# Shaping a minibinder for an EthD domain-containing protein

The target is an EthD domain-containing protein from Herpotrichiellaceae.

Target sequence: MATKQKVLRVSMYLKRNPNLTEEEFNHYWSHVHGPLVRPLVEKYGILKYTQYHTSSAVQQSTMAAWPELKALDVTPYDGVAEFLVRDNVEGIKRSRDDPFFVEKVRPDEEKFFDVKGMAWTIGWEEVYVLDGKIVSDEEAWRHAP

Starting minibinder: EEEEEEEEFDEELLDRISEIAEEIFEYWKNGHDFSDFDKELLERYLEIAKNNEFYDYYEEILEEALEKLQ

Structures and outcomes here are computed rather than measured, so every verdict on binding is a prediction drawn from a modelled interface.

## The far end of helix 1

What happens when the binder's F25, in helix 1, gains a hydroxyl through F25→Y? The modelled interface deteriorates sharply against the starting design, which serves as the reference. F25 lies against the target's E24, H27 and Y28, whereas the mutant cannot be placed reliably on the target. The hydroxyl may be hard to accommodate there, though without a dependable structure that remains an inference.

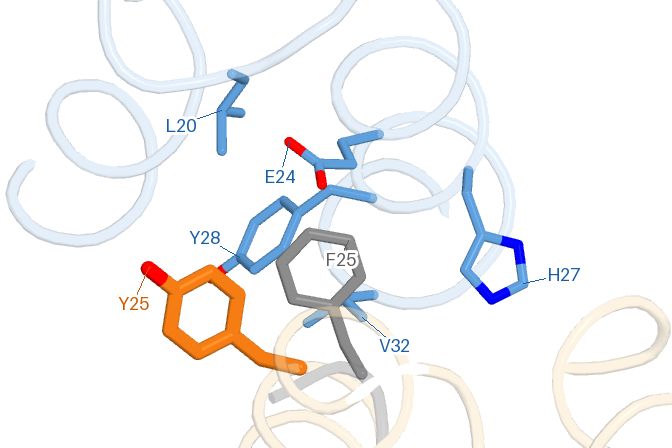
The binder's F25→Y, overlaid on the reference pose near target E24, H27 and Y28, with the old side chain gray, the new one orange and target residues blue. These views use one predicted model apiece and draw its polar contacts as dashes; some don't hold up in repeat predictions, and the text doesn't count them.

How does a flexible, nonpolar side chain fare, with F25→M? The modelled interface deteriorates severely, and the binding position is again uncertain. Methionine keeps the hydrophobic character but lacks the flat ring face that probably suits the target's H27 and Y28.

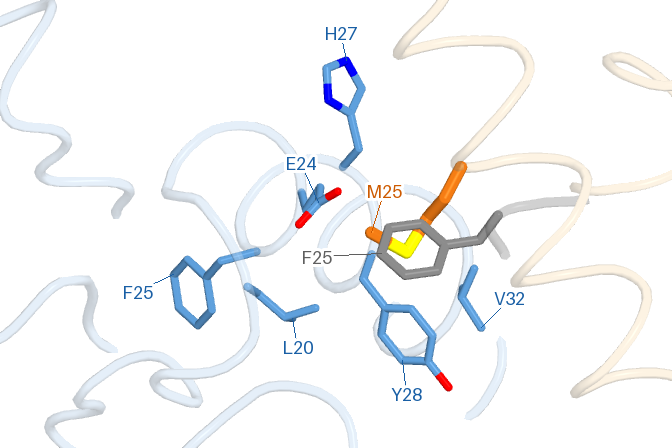
The binder's F25→M beside target E24, H27 and Y28.

What about F25→Y/D56→S, which adds a change in helix 3? This pair brings a large deterioration, with no trustworthy placement. Serine cannot make the salt bridge that the binder's D56 forms with the target's R38. Yet F25→Y is very costly alone, so we learn little about the worth of that bridge.

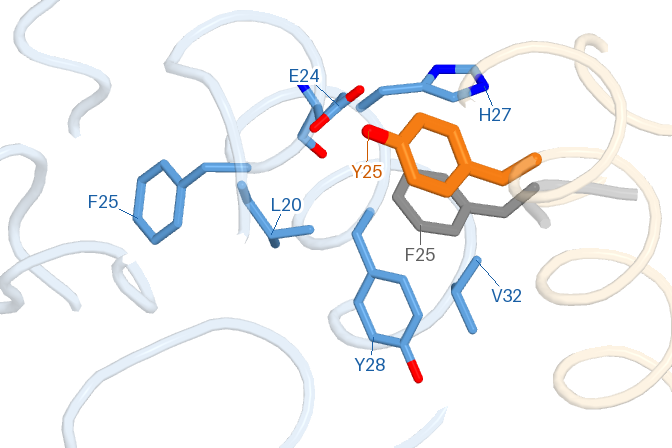
The binder's F25→Y, overlaid on the reference pose near target E24, H27 and Y28.

Suppose the side chain becomes small and polar, as in F25→S? The modelled interface deteriorates greatly, and no dependable pose emerges. Serine offers little surface to replace the ring against the target's E24, H27 and Y28, and presumably leaves that patch uncovered.

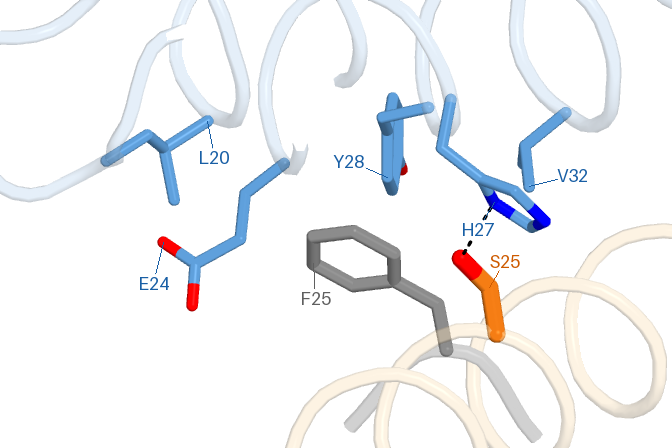
The binder's F25→S with target E24, H27 and Y28.

One helical turn along, what does K29→Y do? It causes a steep deterioration, leaving the binder's position unresolved. In the reference, K29 rests against the target's L20 and E24. Lysine brings a pliable hydrocarbon stem and a positive tip to this mixed nonpolar and acidic spot, a combination that tyrosine cannot supply.

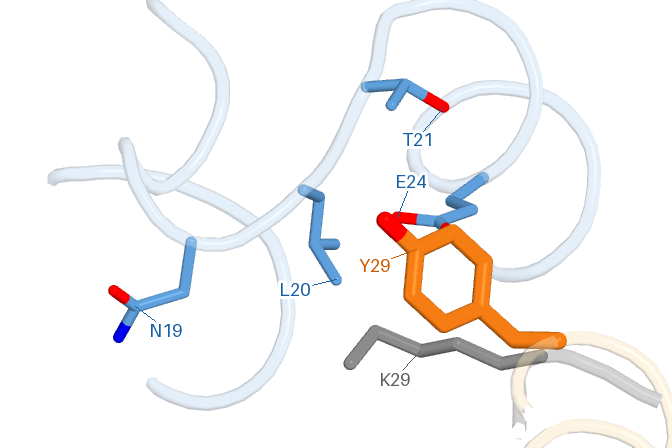
The binder's K29→Y, overlaid on the reference pose near target L20 and E24.

And with a shorter side chain, K29→N? The modelled interface deteriorates heavily here too, without a reliable placement. Asparagine has less reach toward the target's L20 and no charge to complement E24. Both replacements give up lysine's charge and long flexible stem, so either property could matter.

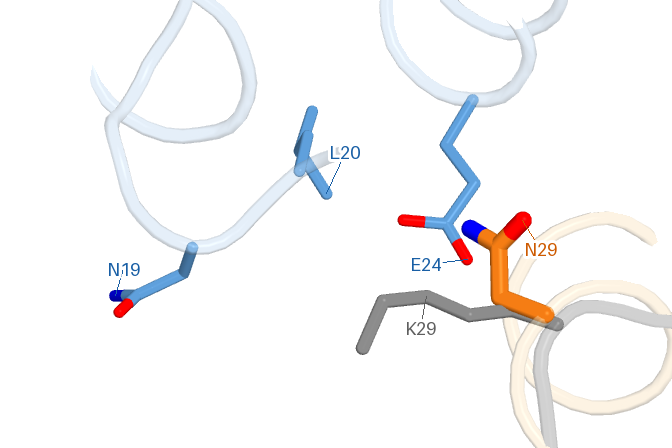
The binder's K29→N, overlaid on the reference pose near target N19, L20 and E24.

## The opening loop and the length of helix 1

In the loop before helix 1, what comes of F9→L? A large deterioration follows, and the mutant has no convincing pose. The binder's F9 sits against the target's P39. Aromatic faces often stack well on proline rings, and leucine, though hydrophobic, may be too small or the wrong shape to do the same job.

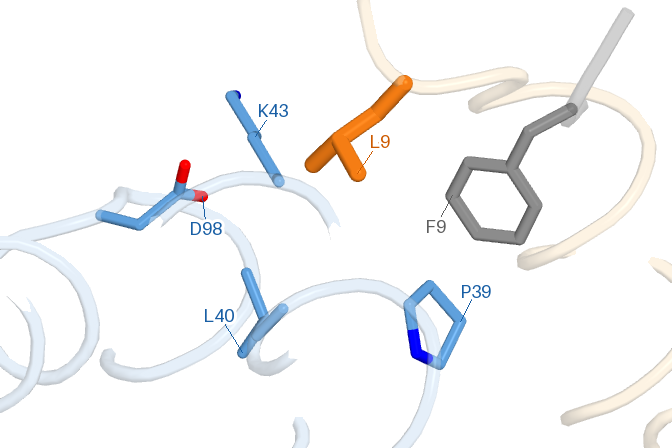
The binder's F9→L, overlaid on the reference pose near target P39, L40 and K43.

What does extra bulk in the middle of helix 1 do, with A21→L? The modelled interface deteriorates by a wide margin. Alanine only grazes the target's H31 and V32, while leucine makes firmer contact with V32, and the binder's F9 gains the target's L40 and F100.

Meanwhile, the backbone hydrogen bond to the target's R38 passes from the binder's E53 to F54, E53 moves away from the target's E42, and the binder's E60 loses the target's H31. Leucine may be nudging the binder into a poorer fit despite the added hydrophobic contact.

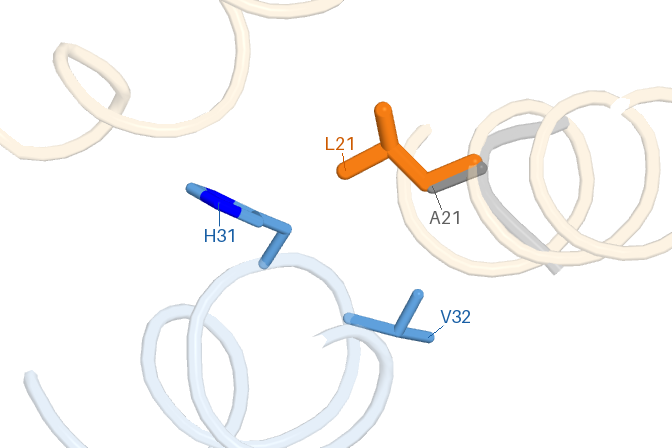
The binder's A21→L beside target H31 and V32.

How does F25→Y/Y57→G, pairing changes in helices 1 and 3, turn out? The modelled interface deteriorates drastically, and the mutant cannot be positioned with confidence. Glycine removes the ring that the binder's Y57 lays against the target's P35 and R38. Since F25→Y does such damage alone, the pair cannot tell us what the glycine contributes.

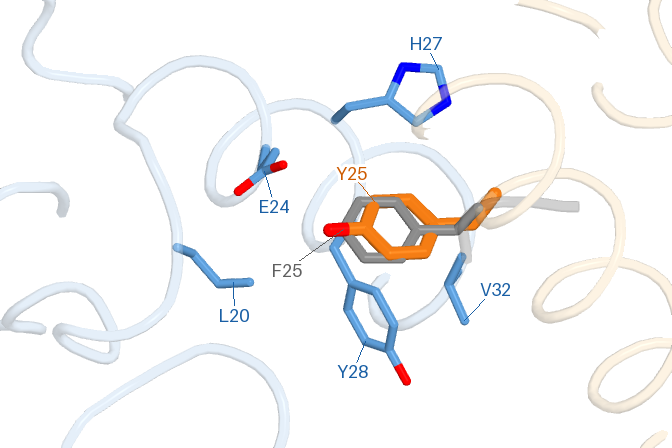
The binder's F25→Y with target E24, H27 and Y28.

What if helix 1 gives up a negative charge through E22→N? The result is a major deterioration. The binder's E22 forms a salt bridge with the target's K111, although it also lies near the like-charged D108. Asparagine exchanges these for a hydrogen bond to the target's Y28.

The binder's F25 also gains the target's L20 but loses H27, its I61 loses the target's H31, and its F54 gains a backbone hydrogen bond to R38. The missing bridge, these shifts or asparagine's weak preference for helices could each contribute.

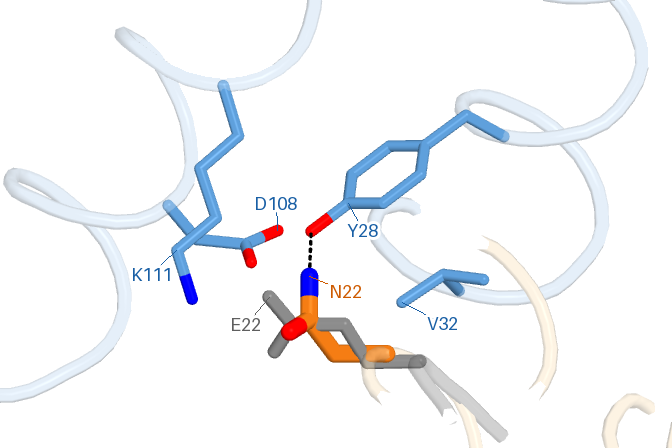
The binder's E22→N among target Y28, D108 and K111.

Where does a larger aromatic, F25→W, lead? The modelled interface deteriorates strongly, with no secure placement. Tryptophan keeps a flat face but presents a different outline to the target's E24, H27 and Y28. With larger, smaller and flexible replacements all faring badly, the site appears to prefer phenylalanine's particular shape and nonpolar edge.

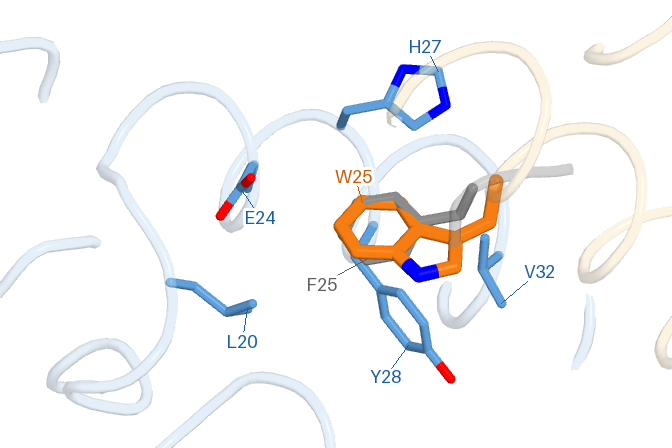
The binder's F25→W beside target E24, H27 and Y28.

## Helix 3 and the opening loop

What does Y57→G do by itself? The modelled interface improves greatly, and this mutant becomes the reference. Where tyrosine leans on the target's P35 and R38, glycine only skims those residues and H31. The binder's Y58 gains contact with the target's V32, and its F9 reaches L40 and F100, while its S18 loses contact with L36 and a hydrogen bond to K104.

Removing the ring may let the binder settle more comfortably against the target's helix, although the contacts do not establish this. A side chain can touch the target and still be a liability.

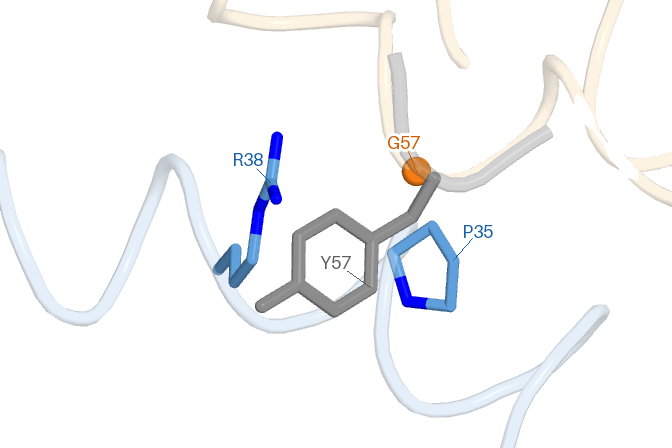
The binder's Y57→G beside target P35 and R38.

With G57 carried forward, what is the effect of F9→Y? The modelled interface deteriorates sharply. The reference's F9 nestles among the target's P39, L40 and F100, but tyrosine keeps no consistent contact with the target. Its hydroxyl may be unwelcome on this nonpolar patch. Together with the leucine mutant, this suggests a need for a ring without a polar tip.

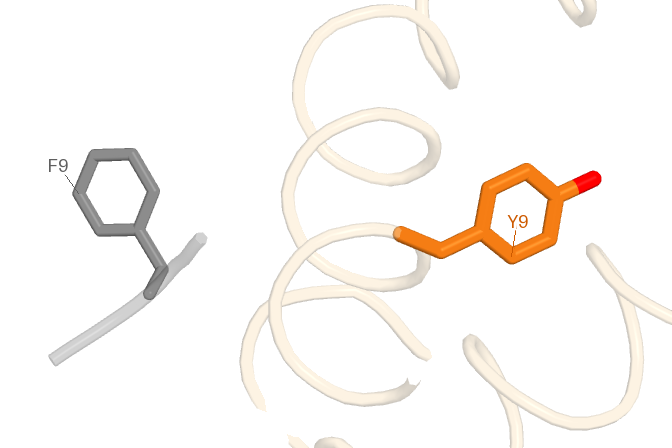
The binder's F9→Y, with the earlier binder overlaid on the new pose.

## Helix 1 and the contacts around helix 3

How do two large aromatics, F25→W/D56→Y, fare in this reference? They produce a large deterioration. Tryptophan keeps the target's E24, H27 and Y28, adds L20 and V32, and hydrogen-bonds to the backbone of E24. Tyrosine gives up the salt bridge to the target's R38 and hardly meets that residue.

The binder's E53 also loses its backbone hydrogen bond to R38, and its F9 loses the target's L40 and F100. Either change could be responsible, though tryptophan's earlier showing makes it a suspect despite its extra contacts.

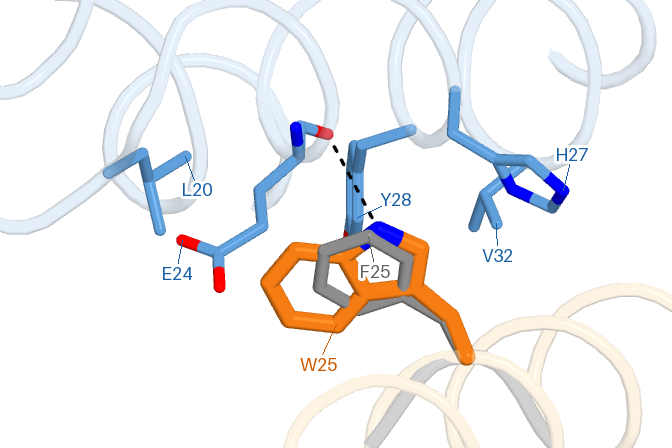
The binder's F25→W among target L20, E24, H27, Y28 and V32.

What about two nonpolar replacements a turn apart, F25→M/K29→V? The modelled interface deteriorates severely, and no reliable pose is found. The mutant gives up both the ring against the target's H27 and Y28 and the lysine against L20 and E24. That agrees with the single changes at these positions, but valine's own share is unknown.

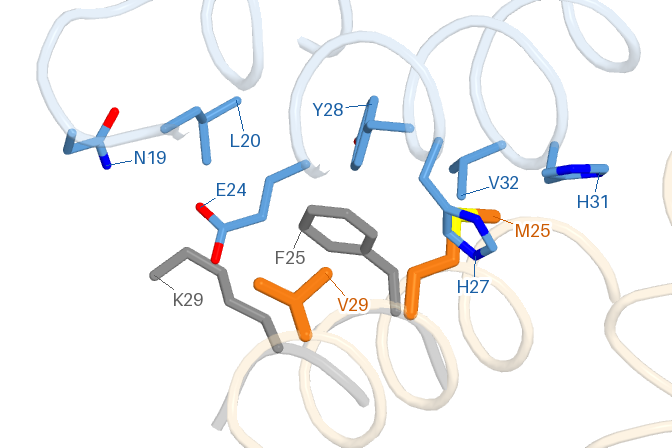
The binder's F25→M/K29→V, overlaid on the reference pose near target L20, E24, H27 and Y28.

And when a charge reversal in helix 1 joins the tyrosine, in E19→K/F25→Y? The deterioration is again large, and the placement uncertain. The binder's E19 only brushes the target's K104, and a lysine there might repel it. However, every mutant carrying Y25 has fared very poorly, so the reversal need not be the cause.

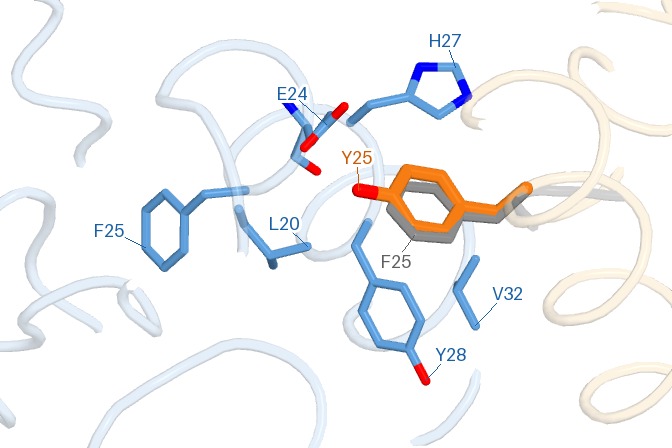
The binder's F25→Y, overlaid on the reference pose near target E24, H27 and Y28.

What follows from removing two acids with E22→A/E53→L? The modelled interface is essentially unchanged, so the reference stays. Alanine keeps the contact that E22 now has with the target's Y28, while shedding both the K111 salt bridge and the unfavorable proximity to D108. In the loop before helix 3, leucine preserves the hydrogen bond to the target's R38, which uses the backbone. The binder's F25 gains the target's L20, and its F9 loses L40 and F100.

The K111 bridge is thus dispensable in this setting. Alanine may suit the helix better than asparagine does, but the second change and the different reference prevent a clean comparison.

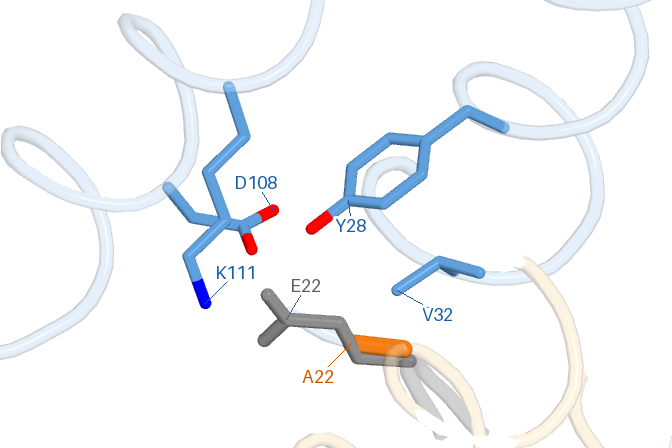
The binder's E22→A among target Y28, D108 and K111.

What happens with S18→H/Y58→F, one change in helix 1 and one in helix 3? The modelled interface improves, and both changes enter the reference. Serine scarcely reaches the target's V32 and L36, whereas histidine lies against both and against D108, with which it forms a hydrogen bond. A ring with polar nitrogens plausibly suits this border between nonpolar and acidic surface.

Phenylalanine keeps Y58's contact with the target's P35, but loses the V32 contact and the hydrogen bonds to the backbone of V32 and L36. The binder's F9 gains the target's K43 and loses F100. Neither change is tested alone, so the credit belongs to the pair.

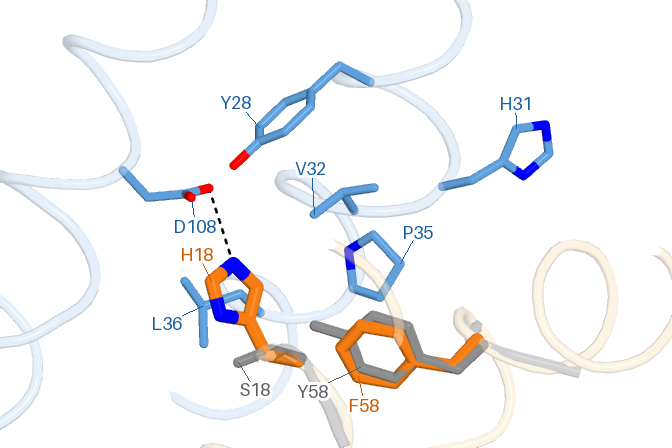
The binder's S18→H/Y58→F among target V32, P35, L36 and D108.

## The whole interface

The best design carries S18→H/Y57→G/Y58→F. Its modelled interface is confidently placed and greatly improved over the start.

Final minibinder: EEEEEEEEFDEELLDRIHEIAEEIFEYWKNGHDFSDFDKELLERYLEIAKNNEFYDGFEEILEEALEKLQ

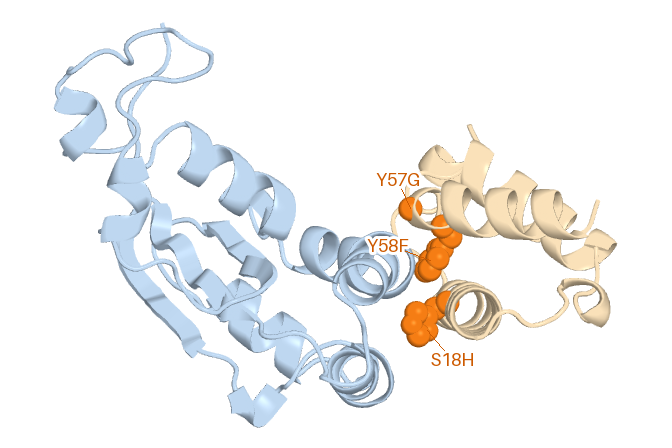
The final complex, with the target pale blue, the binder pale orange and the side chains that differ from the start as orange spheres.

What does this target want from a binder? The predictions favor phenylalanine at binder position 25, against the target's L20, E24, H27 and Y28, with a long, positive K29 beside L20 and E24. They also favor phenylalanine at position 9, against the target's P39 and L40. Between these anchors, they favor a small A21 by the target's V32, and H18 reaching V32, L36 and D108, judged together with F58 on P35. The one isolated gain comes from replacing the tyrosine at 57 with glycine.

The binder's L14, on the target's L36, P39 and F100, and its W28, on E23, E24 and H27, extend the nonpolar contact but are untested. The individual value of its salt bridges, D15 to the target's K104, E22 to K111 and D56 to R38, remains unsettled.

The predictions argue against any tested replacement of the binder's F9, F25 or K29, against leucine at 21 and against asparagine at 22. Above all, they favor side chains whose shape fits the site, since a larger residue can touch more of this target and still give a poorer modelled interface.